# Design review: a minibinder for a lipocalin-like protein

The target was a lipocalin-like domain-containing protein from Reichenbachiella.

Target sequence: MTQCGTKDINRSFSSDQTNRLLSADAEKAWILVSRIENGENVYNDCLENNSLTFVHATTEDSLYVLGRATNCGSTTTIDTLYKAKYTLDANDNEIFQNTISLTDESHQSIESIQVGELTSSILKVSYTANGRAIQESYSY

Starting binder sequence: MTDEQLLLALSPDAYRNPQLIRKVRNATGEEKRALYEKLFAIEQQWLDEKIDYKEYERRANVEKNAFMEKLIEKERQ

All structures and outcomes here came from computed predictions of the interface, and no affinity was measured.

## 1. M1R+E43D

M1R+E43D in the binder weakened predicted binding to the target. In the starting design, Met1 had made a backbone hydrogen bond to target Asp8. Glu43, on helix 4, had formed a salt bridge with target Arg11, rested against Leu21 and hydrogen-bonded to the Ser120 backbone. The mutant could not be placed reliably. Aspartate keeps the charge but may have been too short to reach those partners, although M1R could also have contributed.

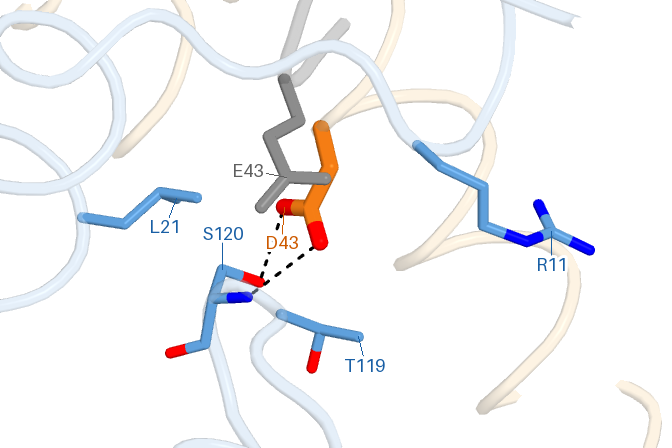
E43D, with the old side chain in gray, the new one in orange, and target Arg11, Leu21, Thr119 and Ser120 in blue. Each close-up shows one of several predicted models, with close polar atoms joined by dashes; the discussion ignores those that don't recur across predictions.

## 2. L47P

When it came to L47P, predicted binding got worse than in the starting design. Leu47, on helix 4, had nestled against target Phe13, Gln17 and Leu21, with a backbone hydrogen bond to Arg20. No dependable binding geometry emerged with proline, which probably filled this largely hydrophobic patch poorly and may have distorted the helix.

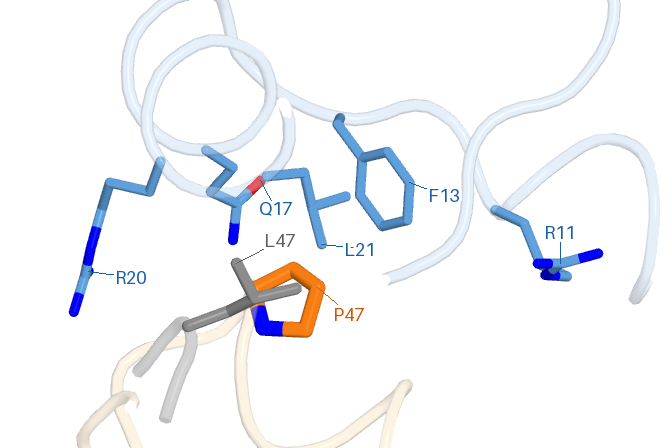
L47P beside target Arg11, Phe13, Gln17, Arg20 and Leu21.

## 3. M1I

With M1I in place, the binder was predicted to bind about the same. Its first residue no longer held target Asp8, and its Glu4 lost a salt bridge to target Lys124, while its Tyr36 gained contact with target Ile9. These changes may have been minor or offset one another. The starting design remained the running best.

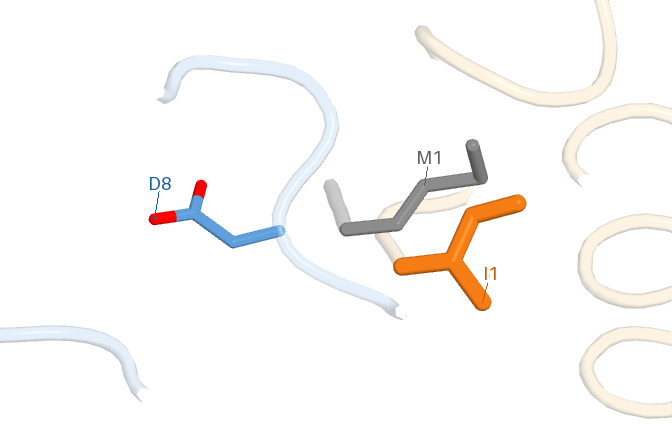
M1I shown with target Asp8.

## 4. Y15E+E37R

Y15E+E37R weakened the binder's modelled hold on the target and was dropped. Tyr15, on helix 2, had leaned on target Val33, whereas Glu37, on helix 4, had no consistent partner. The mutant's placement was uncertain. Trading an aromatic ring for a carboxylate beside valine was a plausible cost, but the swaps were not tested separately.

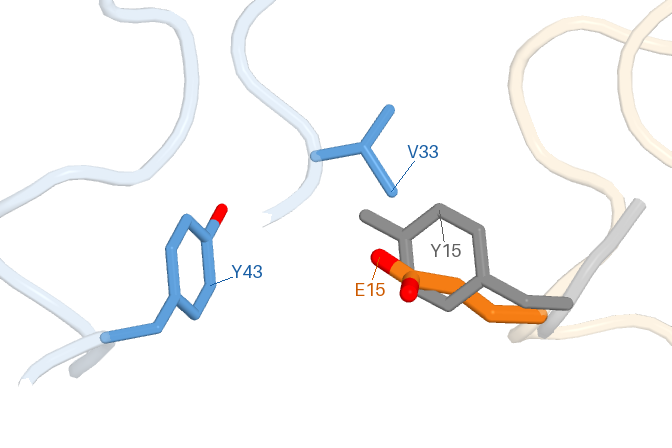
Y15E, laid onto the earlier design's pose, with target Val33 and Tyr43.

## 5. L47Y+K64L

For L47Y+K64L, computed binding got worse, and no convincing complex emerged. Binder Leu47 had occupied the patch around target Phe13 and Leu21, where tyrosine may have been too bulky or polar. Lys64, on helix 5, had only grazed target Ser121, but its replacement could not be assumed harmless. Neither swap was kept.

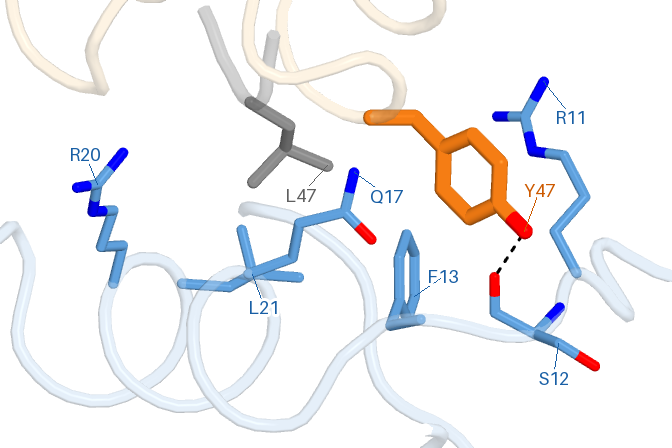
L47Y among target Arg11, Ser12, Phe13, Gln17, Arg20 and Leu21.

## 6. P12E+R16A

With P12E+R16A in place, the binder was expected to bind worse, so the starting design stayed. On helix 2, Pro12 had touched target Tyr140, and Arg16 had formed a salt bridge with target Glu48. The mutant could not be positioned with confidence. Losing either the nonpolar ring or the complementary charge could have accounted for the decline.

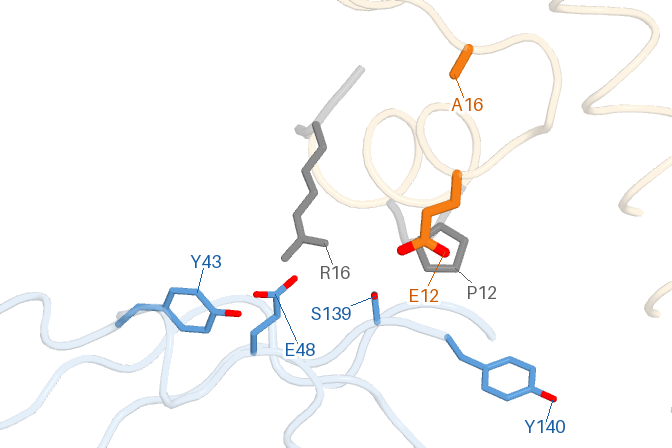
P12E+R16A, laid onto the earlier design's pose, with target Tyr43, Glu48, Ser139 and Tyr140.

## 7. M1V+E49K

M1V+E49K in the binder strengthened predicted binding, making this mutant the running best. Val1 retained the backbone hydrogen bond to target Asp8. In the loop after helix 4, Glu49 had paired with target Arg20; Lys49 instead formed a salt bridge with target Asp16 while lying against Arg20. Binder Glu43 gained packing against target Thr119 and Ser120, although binder Trp46 lost its hydrogen bond to target Asp25. The new charge pairing may have seated helix 4 better, but neither swap was isolated.

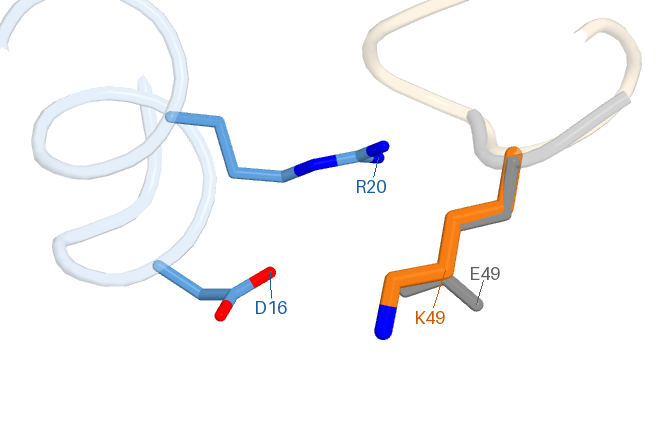
E49K beside target Asp16 and Arg20.

## 8. R16E+E43D

When it came to R16E+E43D, predicted binding got far worse than in the new running best, with no trustworthy placement. R16E put a negative charge where the binder had paired with target Glu48, probably inviting repulsion. E43D shortened a side chain that had engaged target Arg11, Leu21, Thr119 and Ser120. Both mutants containing Asp43 had now lost ground, though each carried another swap.

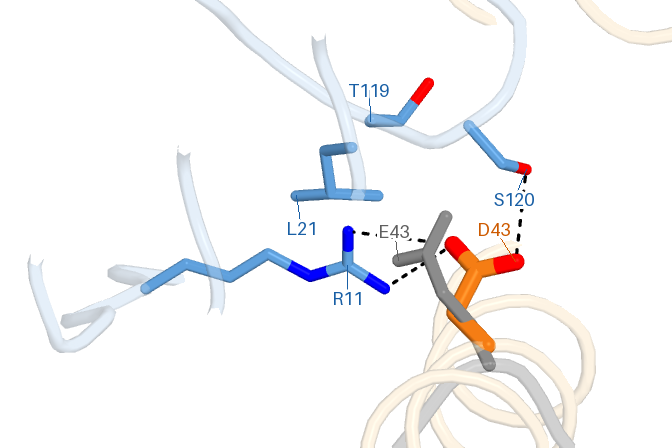
E43D with target Arg11, Leu21, Thr119 and Ser120.

## 9. L8K+F40D

With L8K+F40D in place, modelled binding was far worse, and the pair was discarded. Leu8, on helix 1, had contacted target Val33 and Ile122; Phe40, on helix 4, had covered target Ile9, Arg11 and Thr119. The new contacts could not be established. Burying charges where hydrophobic side chains had sat was probably costly, even with target Arg11 as a possible partner for the aspartate.

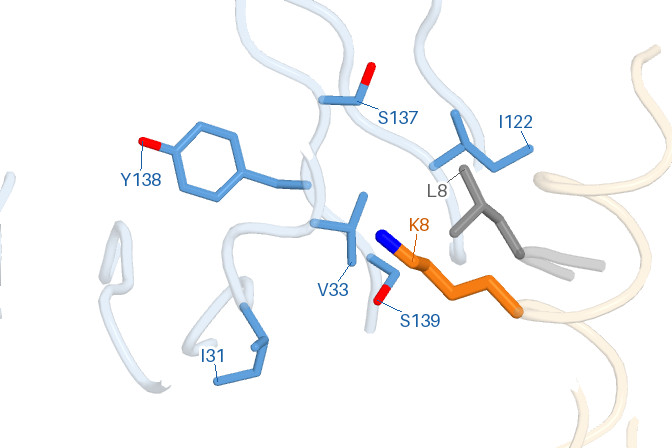
L8K, laid onto the earlier design's pose, with target Ile31, Val33, Ile122 and Ser137 to Ser139.

## 10. E37I

E37I left predicted binding about as it was and was not carried forward. In the running best, Glu37 on helix 4 had touched target Ile9. Isoleucine made no lasting contact, but neighbouring binder Tyr36 picked up Ile9, perhaps compensating.

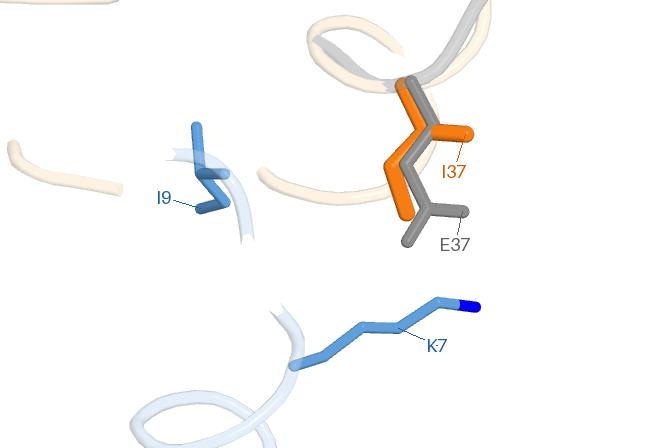
E37I shown with target Lys7 and Ile9.

## 11. K64Q

For K64Q, computed binding got worse, and lysine was retained. Lys64, on helix 5, had no stable target partner in the running best, and the mutant's position on the target was unresolved. The swap removed a positive charge, but the contacts did not explain the loss.

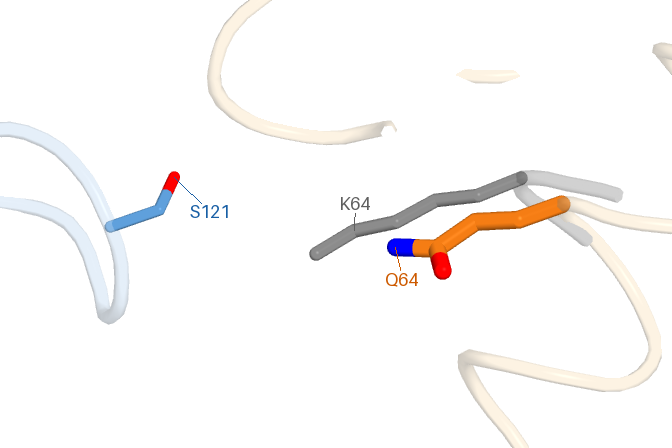
K64Q shown with target Ser121.

## 12. Y53F+V62A

With Y53F+V62A in place, the binder was predicted to bind far better and became the running best. Both positions lay on helix 5. Tyr53 had rested on target Ala24, and Phe53 reached Tyr140 as well; position 62 had no regular target contact before or after.

Elsewhere, binder Leu8 gained a backbone hydrogen bond to target Ser139, binder Pro12 met target Ile31, and binder Arg16 exchanged its salt bridge with target Glu48 for a hydrogen bond to the Val33 backbone. Binder Phe40 and Trp46 lost contact with target Ile9 and Leu21, respectively. Removing the hydroxyl may have let the ring settle and the interface shift, although V62A could have contributed indirectly.

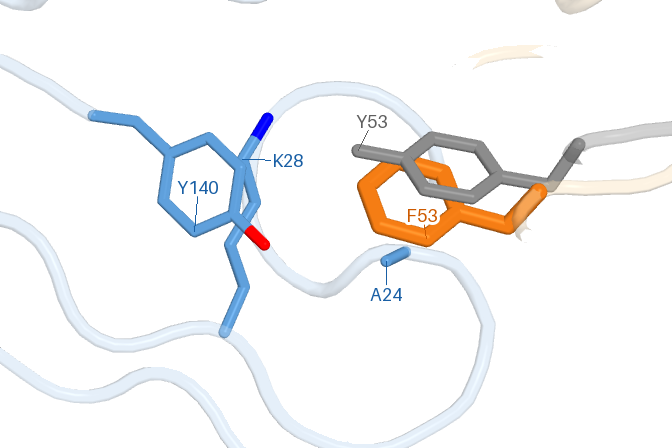
Y53F beside target Ala24, Lys28 and Tyr140.

## 13. Q44S+K49T

Q44S+K49T greatly weakened predicted binding relative to that design and left no reliable bound arrangement. Gln44, on helix 4, had only brushed target Arg11, whereas binder Lys49 had paired with target Asp16 and lain along Arg20. Short, neutral threonine could not supply that salt bridge, making K49T the likelier cause without clearing Q44S.

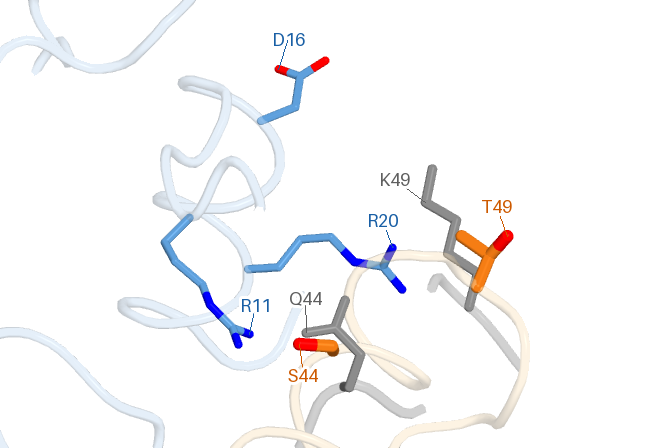
Q44S+K49T with target Arg11, Asp16 and Arg20.

## 14. P12A+K49G

When it came to P12A+K49G, modelled binding got far worse, and the running best stood. Binder Ala12 kept proline's contact with target Ile31 but not Ser139. Binder Gly49 lost the salt bridge to target Asp16 and scarcely reached Arg20. Hydrogen bonds from binder Arg16 to the target Val33 backbone and from binder Glu43 to target Ser120 also disappeared, and binder Trp46 traded packing against target Asp25 for Leu21. The smaller, more flexible residues may together have loosened the wider interface.

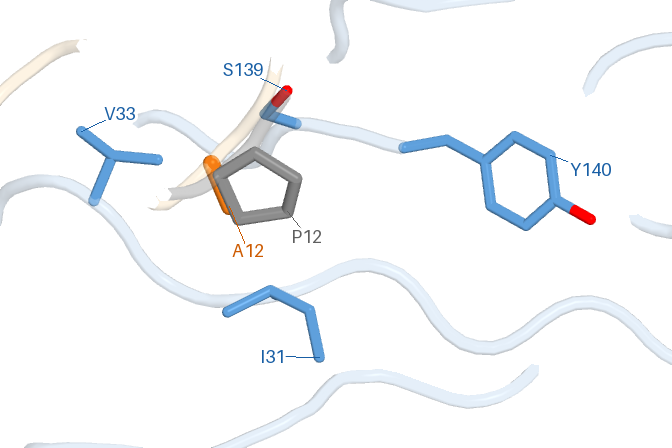
P12A with target Ile31, Val33, Ser139 and Tyr140.

## 15. Y36M

With Y36M in place, the binder was expected to bind better, and this mutant became the running best. Tyr36, on helix 4, had made only glancing contact with target Glu117 and Ile122, and methionine made none consistently. Removing a bulky ring from the rim may have eased the fit, but no new contact accounted for the gain.

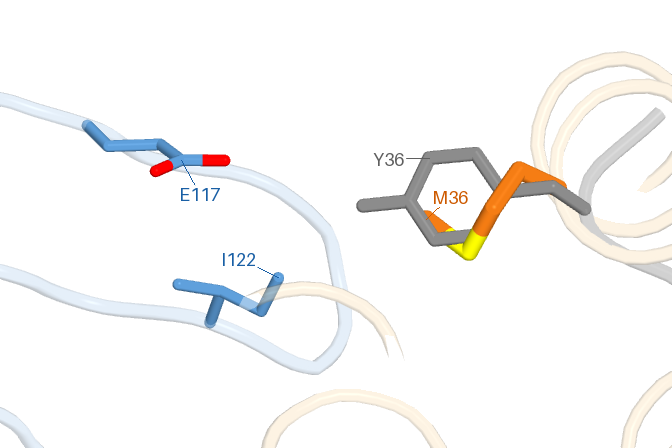
Y36M shown with target Glu117 and Ile122.

## 16. L20S+K54A

L20S+K54A in the binder strengthened predicted binding, and both swaps were kept. Neither position 20, on helix 3, nor position 54, on helix 5, engaged the target steadily before or after. Binder Leu8 lost its contact with target Val33. The contacts left the improvement unexplained.

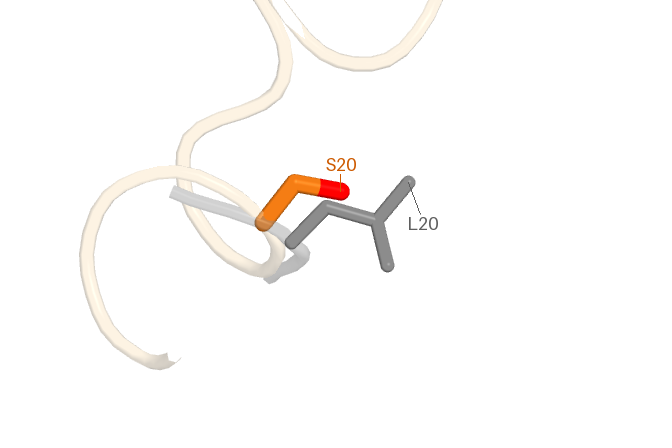
L20S, with no target residue close enough to be drawn.

## The final design and what the predictions favored

Mutant 16 was the overall best, carrying M1V+L20S+Y36M+E49K+Y53F+K54A+V62A. Its predicted binding was far better than that of the start, and its interface was modelled with confidence.

Final binder sequence: VTDEQLLLALSPDAYRNPQSIRKVRNATGEEKRALMEKLFAIEQQWLDKKIDFAEYERRANAEKNAFMEKLIEKERQ

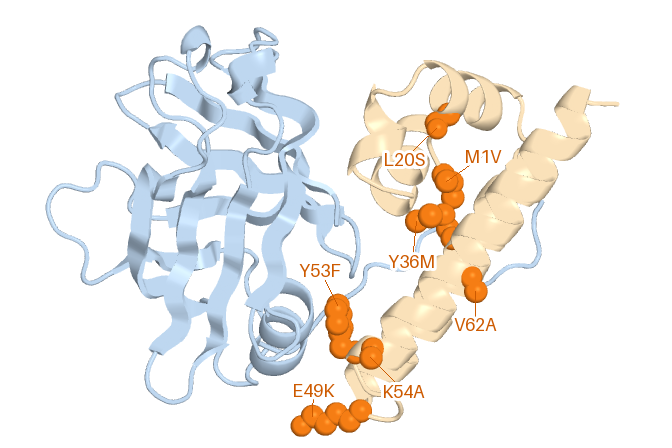
The final complex, with the target in pale blue, the binder in pale orange and side chains that differ from the start as orange spheres.

On helix 4, the predictions favored a long acidic side chain amid hydrophobic ones. Binder Glu43 linked target Arg11 and Ser120, and binder Leu47 filled the patch at target Phe13 and Leu21. Aromatic Phe40 lay against target Arg11 and Thr119, and binder Trp46, never varied, against target Arg20, Ala24 and Asp25. The best designs also had lysine at binder position 49, alongside target Arg20, although its salt bridge to Asp16 was absent from the final model. They had phenylalanine at position 53, which finished against target Ala24, Lys28 and Tyr140.

Across the target's strands, the favored binder offered nonpolar surfaces: Leu8 to target Ile122, Pro12 to target Ile31 and Tyr15 to target Val33. Polar links completed the interface, from binder Glu4, Gln5, Arg16, Tyr56, Glu57 and Lys64 to target Lys124, Glu117, the Val33 backbone, Ser120, Tyr140 and Ser121, respectively.

Single swaps argued directly against proline at binder position 47 and glutamine at 64. With the weaker evidence of paired swaps, the predictions also disfavored charges at 8, 12, 15 or 40, tyrosine at 47, loss of Arg16, and shorter side chains at 43 or 49.